Changing a nanobody at its interface with YafQ

The nanobody covers a largely helical surface of the Bacteroidota mRNA interferase YafQ, where a lysine-rich stretch and several acidic side chains accompany a hydrophobic patch. All structures and changes in binding described here come from computation, and none has been measured.

Target sequence: MYQLEQTGKFKKDIKLAKKRGLDMRLLDEVVTHLVEKGSLPQKNKPHKLTGNYKGFWECHIQSDWLLVWEQDEAIRLITLTRTGTHSDLF

Starting nanobody: QVQLVESGGGLVQAGGSLRLSCAASGSISSEYITGWYRQAPGKQRELVATIEDDGTTYYADSVKGRFTISRDNAKNTVYLQMNSLKPEDTAVYYCRHLDFEDGDLAIYWGQGTQVTVSS

A model of the two together, with the target as the first chain:
Amino acid sequence: MYQLEQTGKFKKDIKLAKKRGLDMRLLDEVVTHLVEKGSLPQKNKPHKLTGNYKGFWECHIQSDWLLVWEQDEAIRLITLTRTGTHSDLF
Amino acid sequence: QVQLVESGGGLVQAGGSLRLSCAASGSISSEYITGWYRQAPGKQRELVATIEDDGTTYYADSVKGRFTISRDNAKNTVYLQMNSLKPEDTAVYYCRHLDFEDGDLAIYWGQGTQVTVSS
Repeated sequence: MYQLEQTGKFKKDIKLAKKRGLDMRLLDEVVTHLVEKGSLPQKNKPHKLTGNYKGFWECHIQSDWLLVWEQDEAIRLITLTRTGTHSDLF
Repeated sequence: QVQLVESGGGLVQAGGSLRLSCAASGSISSEYITGWYRQAPGKQRELVATIEDDGTTYYADSVKGRFTISRDNAKNTVYLQMNSLKPEDTAVYYCRHLDFEDGDLAIYWGQGTQVTVSS
């Protein structure tokens, strides 16, 4: 089990996702799995980012809905950083 | 902090009905998803049904038409009405609450209630 934190930008992203009518149940499933296991199944295509986002992870909640986070294994902490479309985040 | 207590599980014959309750205590926000998951022996936990703050519901295909999720806001309680129960519905049923007011995610699980459906 991991500790969970969130950035200020992530909080704004969540409010926007809810306002857009995105299915918050899908986010719930992904975050739950991530907190409990520290990993995600292949269907979410989890991977590390490079370049300006080195040190961050990314996955797909669904088509064109991304979740970005950092994960510190030493203290078992997950920091939810961003969520939204590829255009919104990059 | 939120605590969740499930009740209403038990032993029932196939074709019967049960109503599960999930009572929440503590600080309940205005933005949330509450739902039921179940785990049968040797299987992974699976989503059964959810209800959101705005009343939007979701049901897994295996329970559509047989199960109904509902909410009593005055009691901070979510119910799962399970009709036409089948032996394959046998599992531990867990209440789960995701609070996301102001984008702050907080996840809570109940300890589970056993449902056993005999043939």

Residues are numbered sequentially along each chain, without an antibody scheme. Initially, the binder's CDR3 loop places Phe100 and Leu105 on the hydrophobic patch, while its Leu47, Thr50 and Tyr58 gather around target Arg25. Each candidate is made from the running best and compared with it.

The first candidate, Y58A, is expected to be a much weaker binder. Tyr58, in CDR2, rests against target Arg25, and with alanine there the nanobody has no reliable placement. An aromatic ring offers arginine a broad surface that a methyl group probably cannot replace.

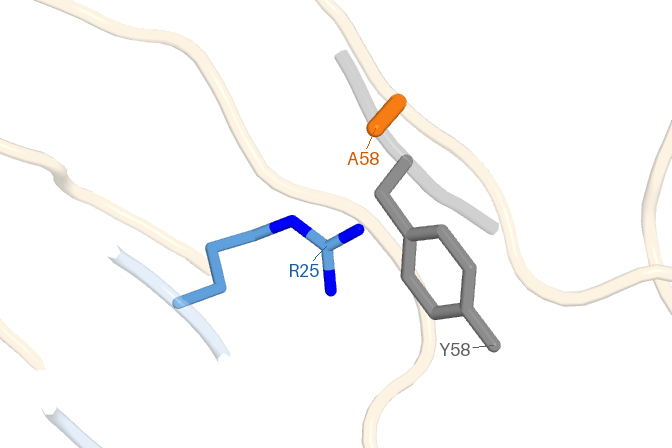
Y58A beside target Arg25, with the old side chain in gray, the new one in orange and the target in blue. Dashes in these pictures mark polar contacts in a single prediction; some don't hold up in repeat predictions, and the text doesn't count them.

D104S, in CDR3, brings a predicted gain and becomes the running best. Asp104 lies against target Lys11 and forms a salt bridge with it, whereas serine makes a hydrogen bond to the same lysine. An ion pair must repay the cost of stripping water from its charges, so a small neutral partner may be the better bargain here.

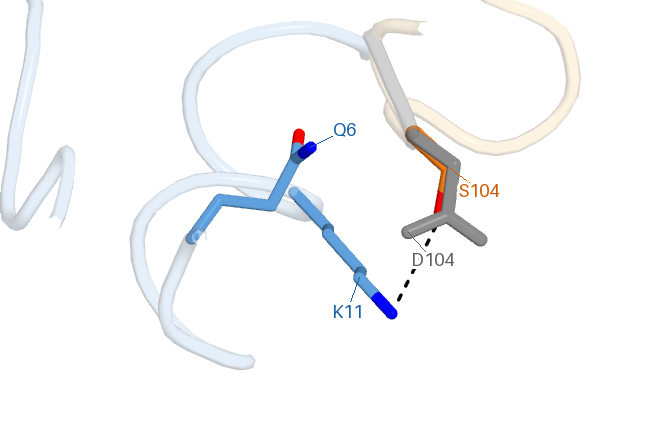
D104S with target Gln6 and Lys11.

I107V is predicted to be strongly deleterious. Ile107, in CDR3, only grazes target Leu4 and Val31, yet removing one carbon leaves the complex without a dependable model. Such faint contacts do not explain so large an effect.

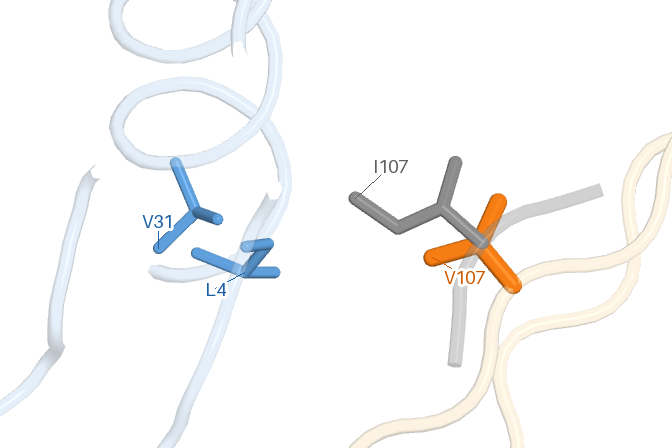
I107V near target Leu4 and Val31.

S104R is expected to hurt badly. The serine that hydrogen-bonds to target Lys11 gives way to a long, positive side chain, and the binder's position becomes uncertain. Repulsion from the lysine and crowding are both plausible causes.

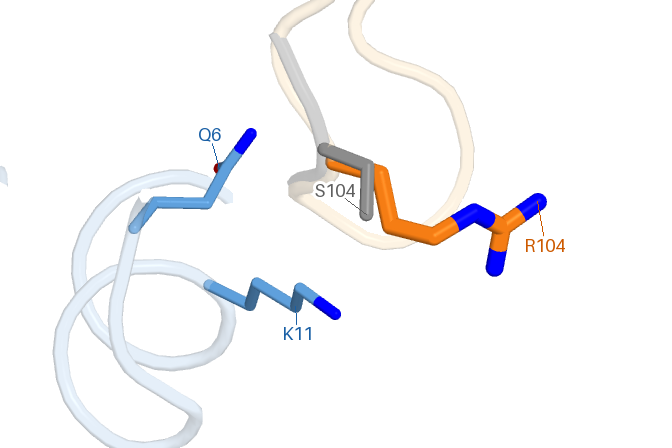
S104R alongside target Gln6 and Lys11.

For F100Y+G103S, the result is a large predicted loss. In the running best, Phe100 leans on target Lys18 and Met24, and Gly103 skims the target around Lys11, Ile14 and Lys15. The candidate cannot be placed with confidence. Either the added ring hydroxyl or the loss of glycine's compactness and flexibility could be responsible, and the pair does not separate them.

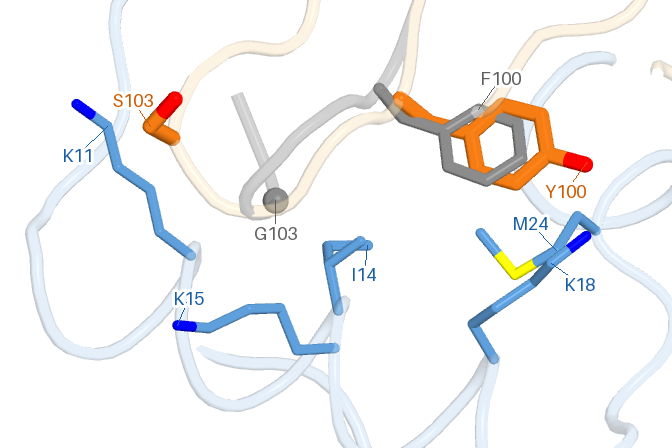
F100Y+G103S laid onto the earlier design's pose, with target Lys11, Ile14, Lys15, Lys18 and Met24.

S104D+L105I is expected to bind far more weakly. Asp104 restores the salt bridge to target Lys11, undoing the earlier favorable change. Leu105 sits against target Gln6, Phe10 and Val31, while isoleucine meets Leu4 and Phe10; both make a backbone hydrogen bond to Gln6. The reversal probably accounts for some of the loss, and isoleucine's branching close to the backbone may fit the patch less well.

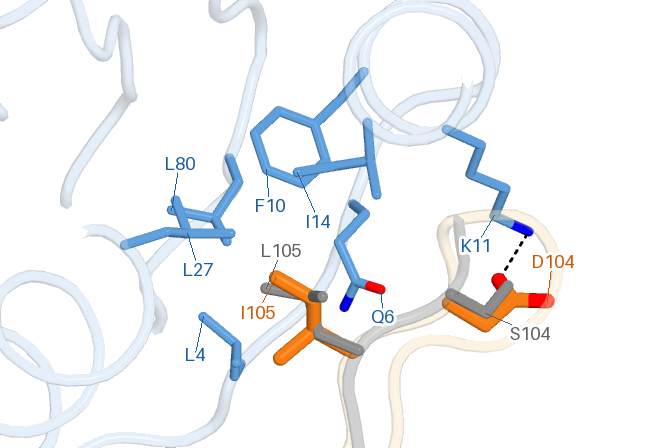
S104D+L105I among target residues including Leu4, Gln6, Phe10 and Lys11.

E52Q, in CDR2, is predicted to be beneficial. Glu52 holds a negative charge close to target Asp23, whereas glutamine, similar in size but neutral, only brushes target Asp23, Met24 and Arg25. With no substantial new contact, relief of repulsion is the likely reason. The running best now carries D104S+E52Q.

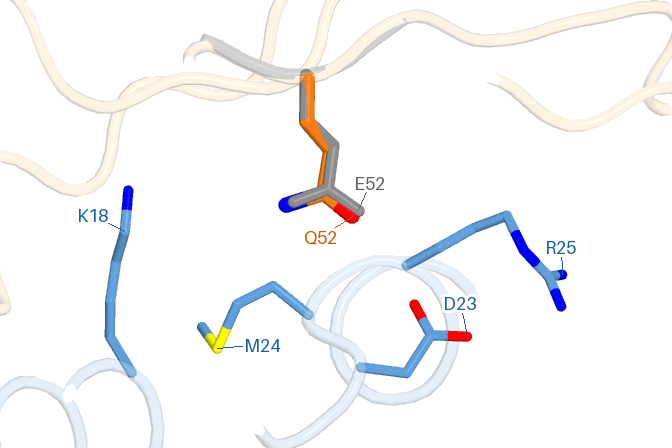
E52Q with target Lys18, Asp23, Met24 and Arg25.

A steep predicted loss follows from D53Q+L105S. Binder Asp53 forms a salt bridge with target Lys18, and binder Leu105 covers target Phe10 and Val31. The candidate gives up both the charge and the hydrophobic bulk, and no convincing bound arrangement emerges. How the damage divides between them is unknown.

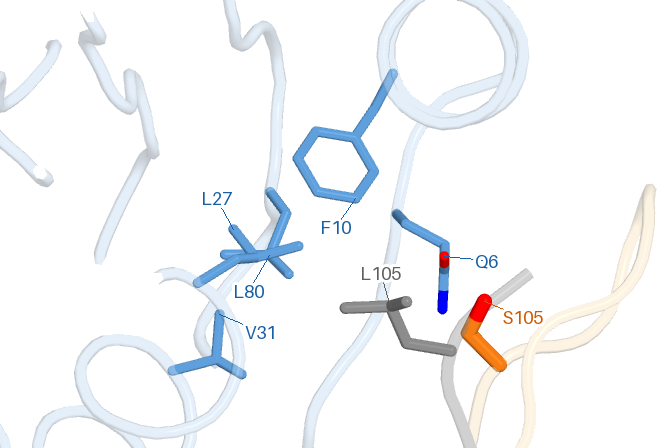
L105S laid onto the earlier design's pose, with target Gln6, Phe10, Leu27, Val31 and Leu80.

Y58S is expected to give a weaker binder. Serine still touches target Arg25, as tyrosine does, but has much less surface to offer. Together with the alanine result, this suggests that a small side chain is a poor substitute for the ring, even one that keeps a hydroxyl.

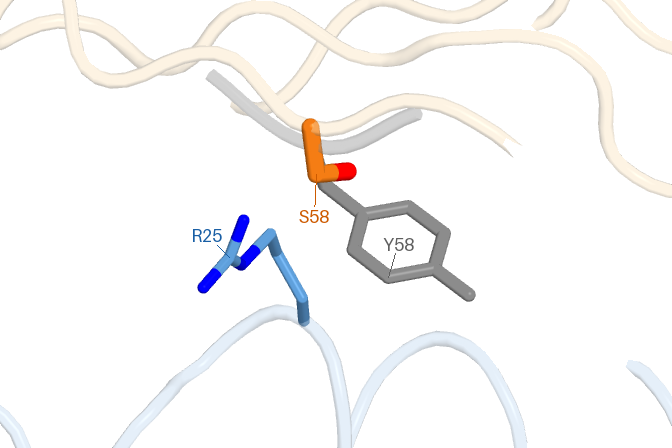
Y58S next to target Arg25.

F100W is predicted to be highly deleterious. Tryptophan keeps phenylalanine's contacts with target Lys18 and Met24 and also reaches Ile14. Elsewhere, binder Ile33 settles against target Asp28, and binder Ser104 against target Lys11. These added contacts do not account for the loss, a reminder that touching more of the target need not mean fitting it better.

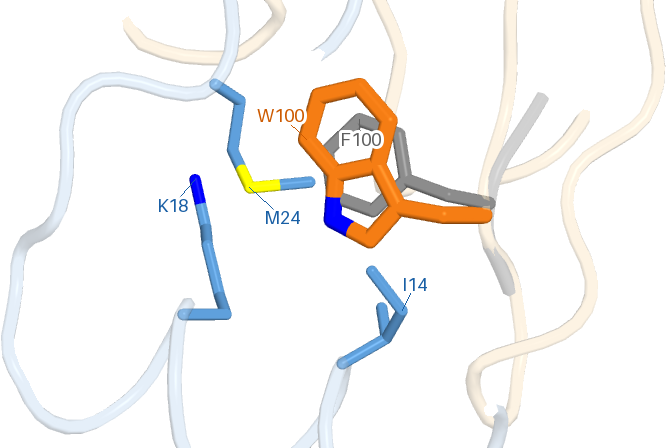
F100W with target Ile14, Lys18 and Met24.

With F100Q, binding is expected to suffer severely. The ring lying on target Lys18 and Met24 is replaced by a flexible polar amide, and no trustworthy model of the complex results. Methionine and the hydrocarbon stem of lysine presumably prefer a nonpolar neighbor.

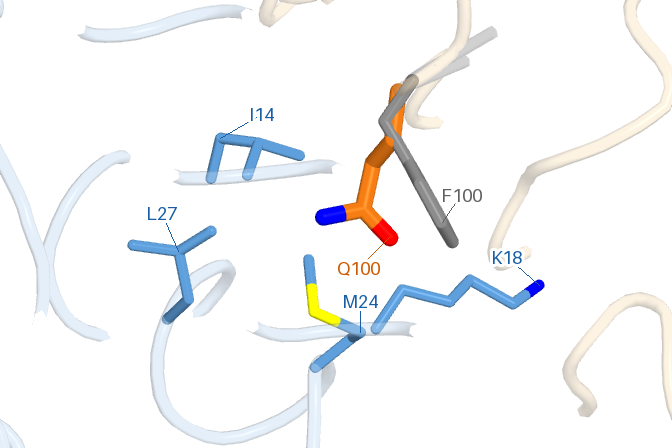
F100Q laid onto the earlier design's pose, with target Ile14, Lys18, Met24 and Leu27.

I33S+F100Y produces a large predicted loss. Ile33, in CDR1, contacts target Met24 and Arg25, and binder Phe100 shares that methionine. Both changes add polarity around it, which may be why the binding mode is no longer well defined. Tyrosine at position 100 has now appeared in two unfavorable pairs, but neither isolates its effect.

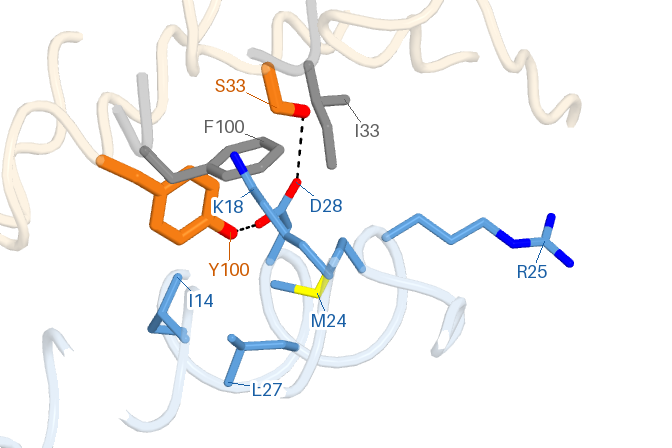
I33S+F100Y among target Ile14, Lys18, Met24, Arg25, Leu27 and Asp28.

T50S, in CDR2, is predicted to be roughly neutral. Threonine and serine each make only glancing contact with target Arg25, so the methyl group seems to matter little. Binder Leu105 loses its packing against target Gln6 at no evident cost. The running best keeps Thr50.

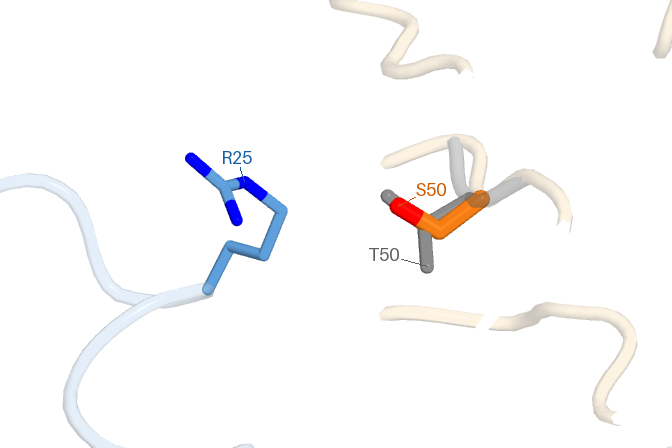
T50S beside target Arg25.

E31D+I107M is expected to be a stronger binder, and both changes are carried forward. In CDR1, Glu31 hardly engages target Lys18, while the shorter aspartate forms a salt bridge with it. In CDR3, methionine packs against target Val31, which isoleucine only grazes. Binder Leu47 and Thr50 also close onto target Arg25, and binder Phe100 onto target Ile14, although binder Ile33 leaves target Met24. A better-placed charge and a longer, flexible hydrophobic chain could each contribute, but neither can be credited alone.

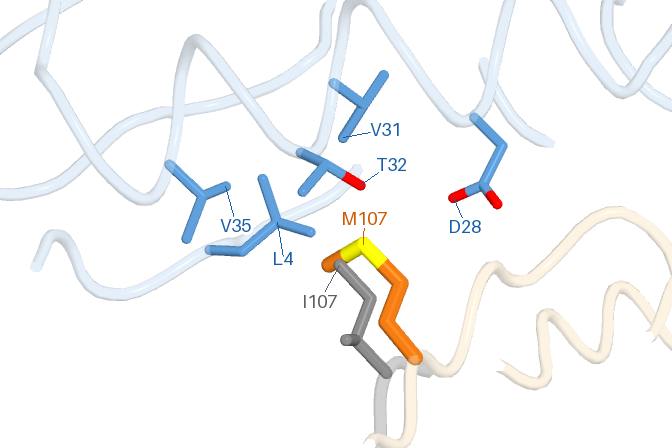
I107M with target Leu4, Asp28, Val31, Thr32 and Val35.

Y58F+S104T is expected to make little difference, and the running best stays as it is. Phenylalanine lies on target Arg25 as tyrosine does, which suggests that the ring matters more than its hydroxyl. Ser104 by now rests against target Lys11, whereas threonine only skirts that lysine and Gln6. Both changes appear tolerable, though opposite effects could be cancelling.

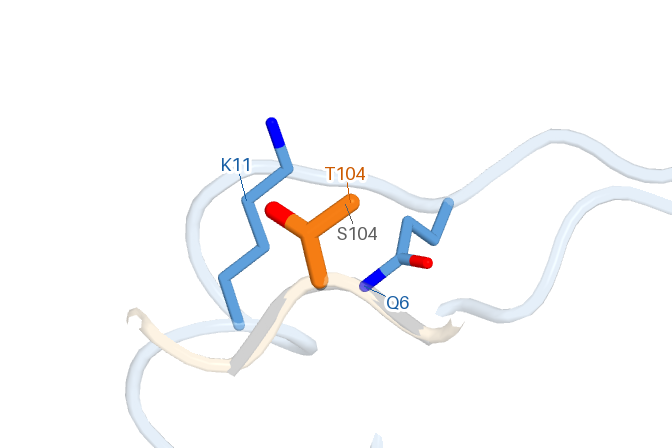
S104T near target Gln6 and Lys11.

D102M+G103D, in CDR3, is expected to hurt greatly. Both original residues make light contact with the target's lysine-rich stretch; afterward, Met102 just reaches target Lys11, and Asp103 just reaches target Gln6. The effects spread further: binder Ser104 loses its packing on target Lys11, and binder Leu105 on target Phe10. Binder Ile33 shifts from target Arg25 to Met24, and binder Tyr37 gains a hydrogen bond to target Asp28. Replacing the glycine may reshape the loop, though losing the charge at position 102 could also matter.

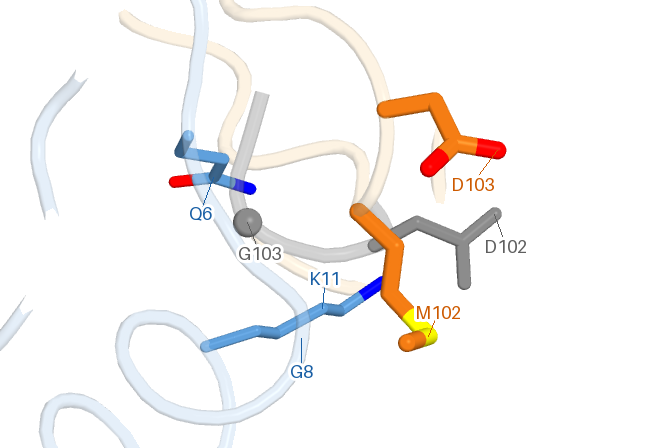
D102M+G103D with the old binder laid onto the new pose, showing target Gln6, Gly8 and Lys11.

The best design overall carries E31D+E52Q+D104S+I107M. Its interface is modelled with confidence, and it is expected to be a much stronger binder than the starting nanobody.

Final nanobody: QVQLVESGGGLVQAGGSLRLSCAASGSISSDYITGWYRQAPGKQRELVATIQDDGTTYYADSVKGRFTISRDNAKNTVYLQMNSLKPEDTAVYYCRHLDFEDGSLAMYWGQGTQVTVSS

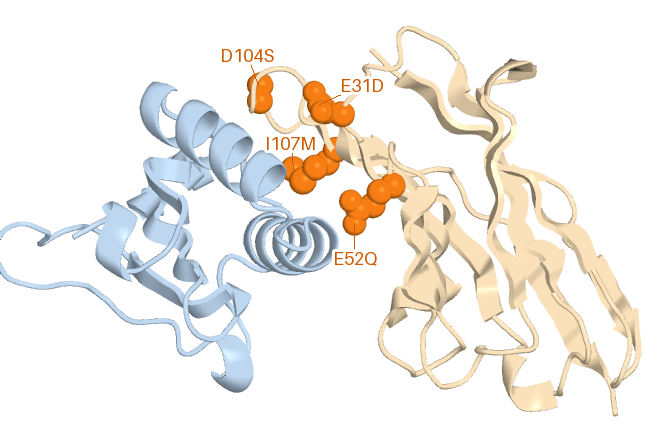
The whole final complex, with the target in pale blue, the binder in pale orange and the side chains that differ from the start as orange spheres.

Against this target, the predictions favor a hydrophobic CDR3 of closely matched shape. Binder Phe100 covers target Ile14, Lys18 and Met24. Binder Leu105 sits among target Phe10, Ile14, Leu27 and Val31, with its backbone hydrogen-bonded to Gln6, and binder Met107 adds to the cover on Val31. Target Arg25 appears best served by an aromatic ring at binder position 58, supported by Ile33, Leu47 and Thr50.

Around that center, the favored design pairs binder Asp31 and Asp53 with target Lys18, and retains the untested salt bridges from binder Arg45 and Arg96 to target Glu36 and Asp28, respectively. Charge is not preferred everywhere: the predictions favor neutral glutamine at binder position 52 and a small, uncharged polar residue at 104. They argue against small side chains at 58, larger or more polar ones at 100, valine at 107 and arginine at 104. Replacing binder Gly103 or Leu105 also looks risky, although that evidence comes only from paired changes.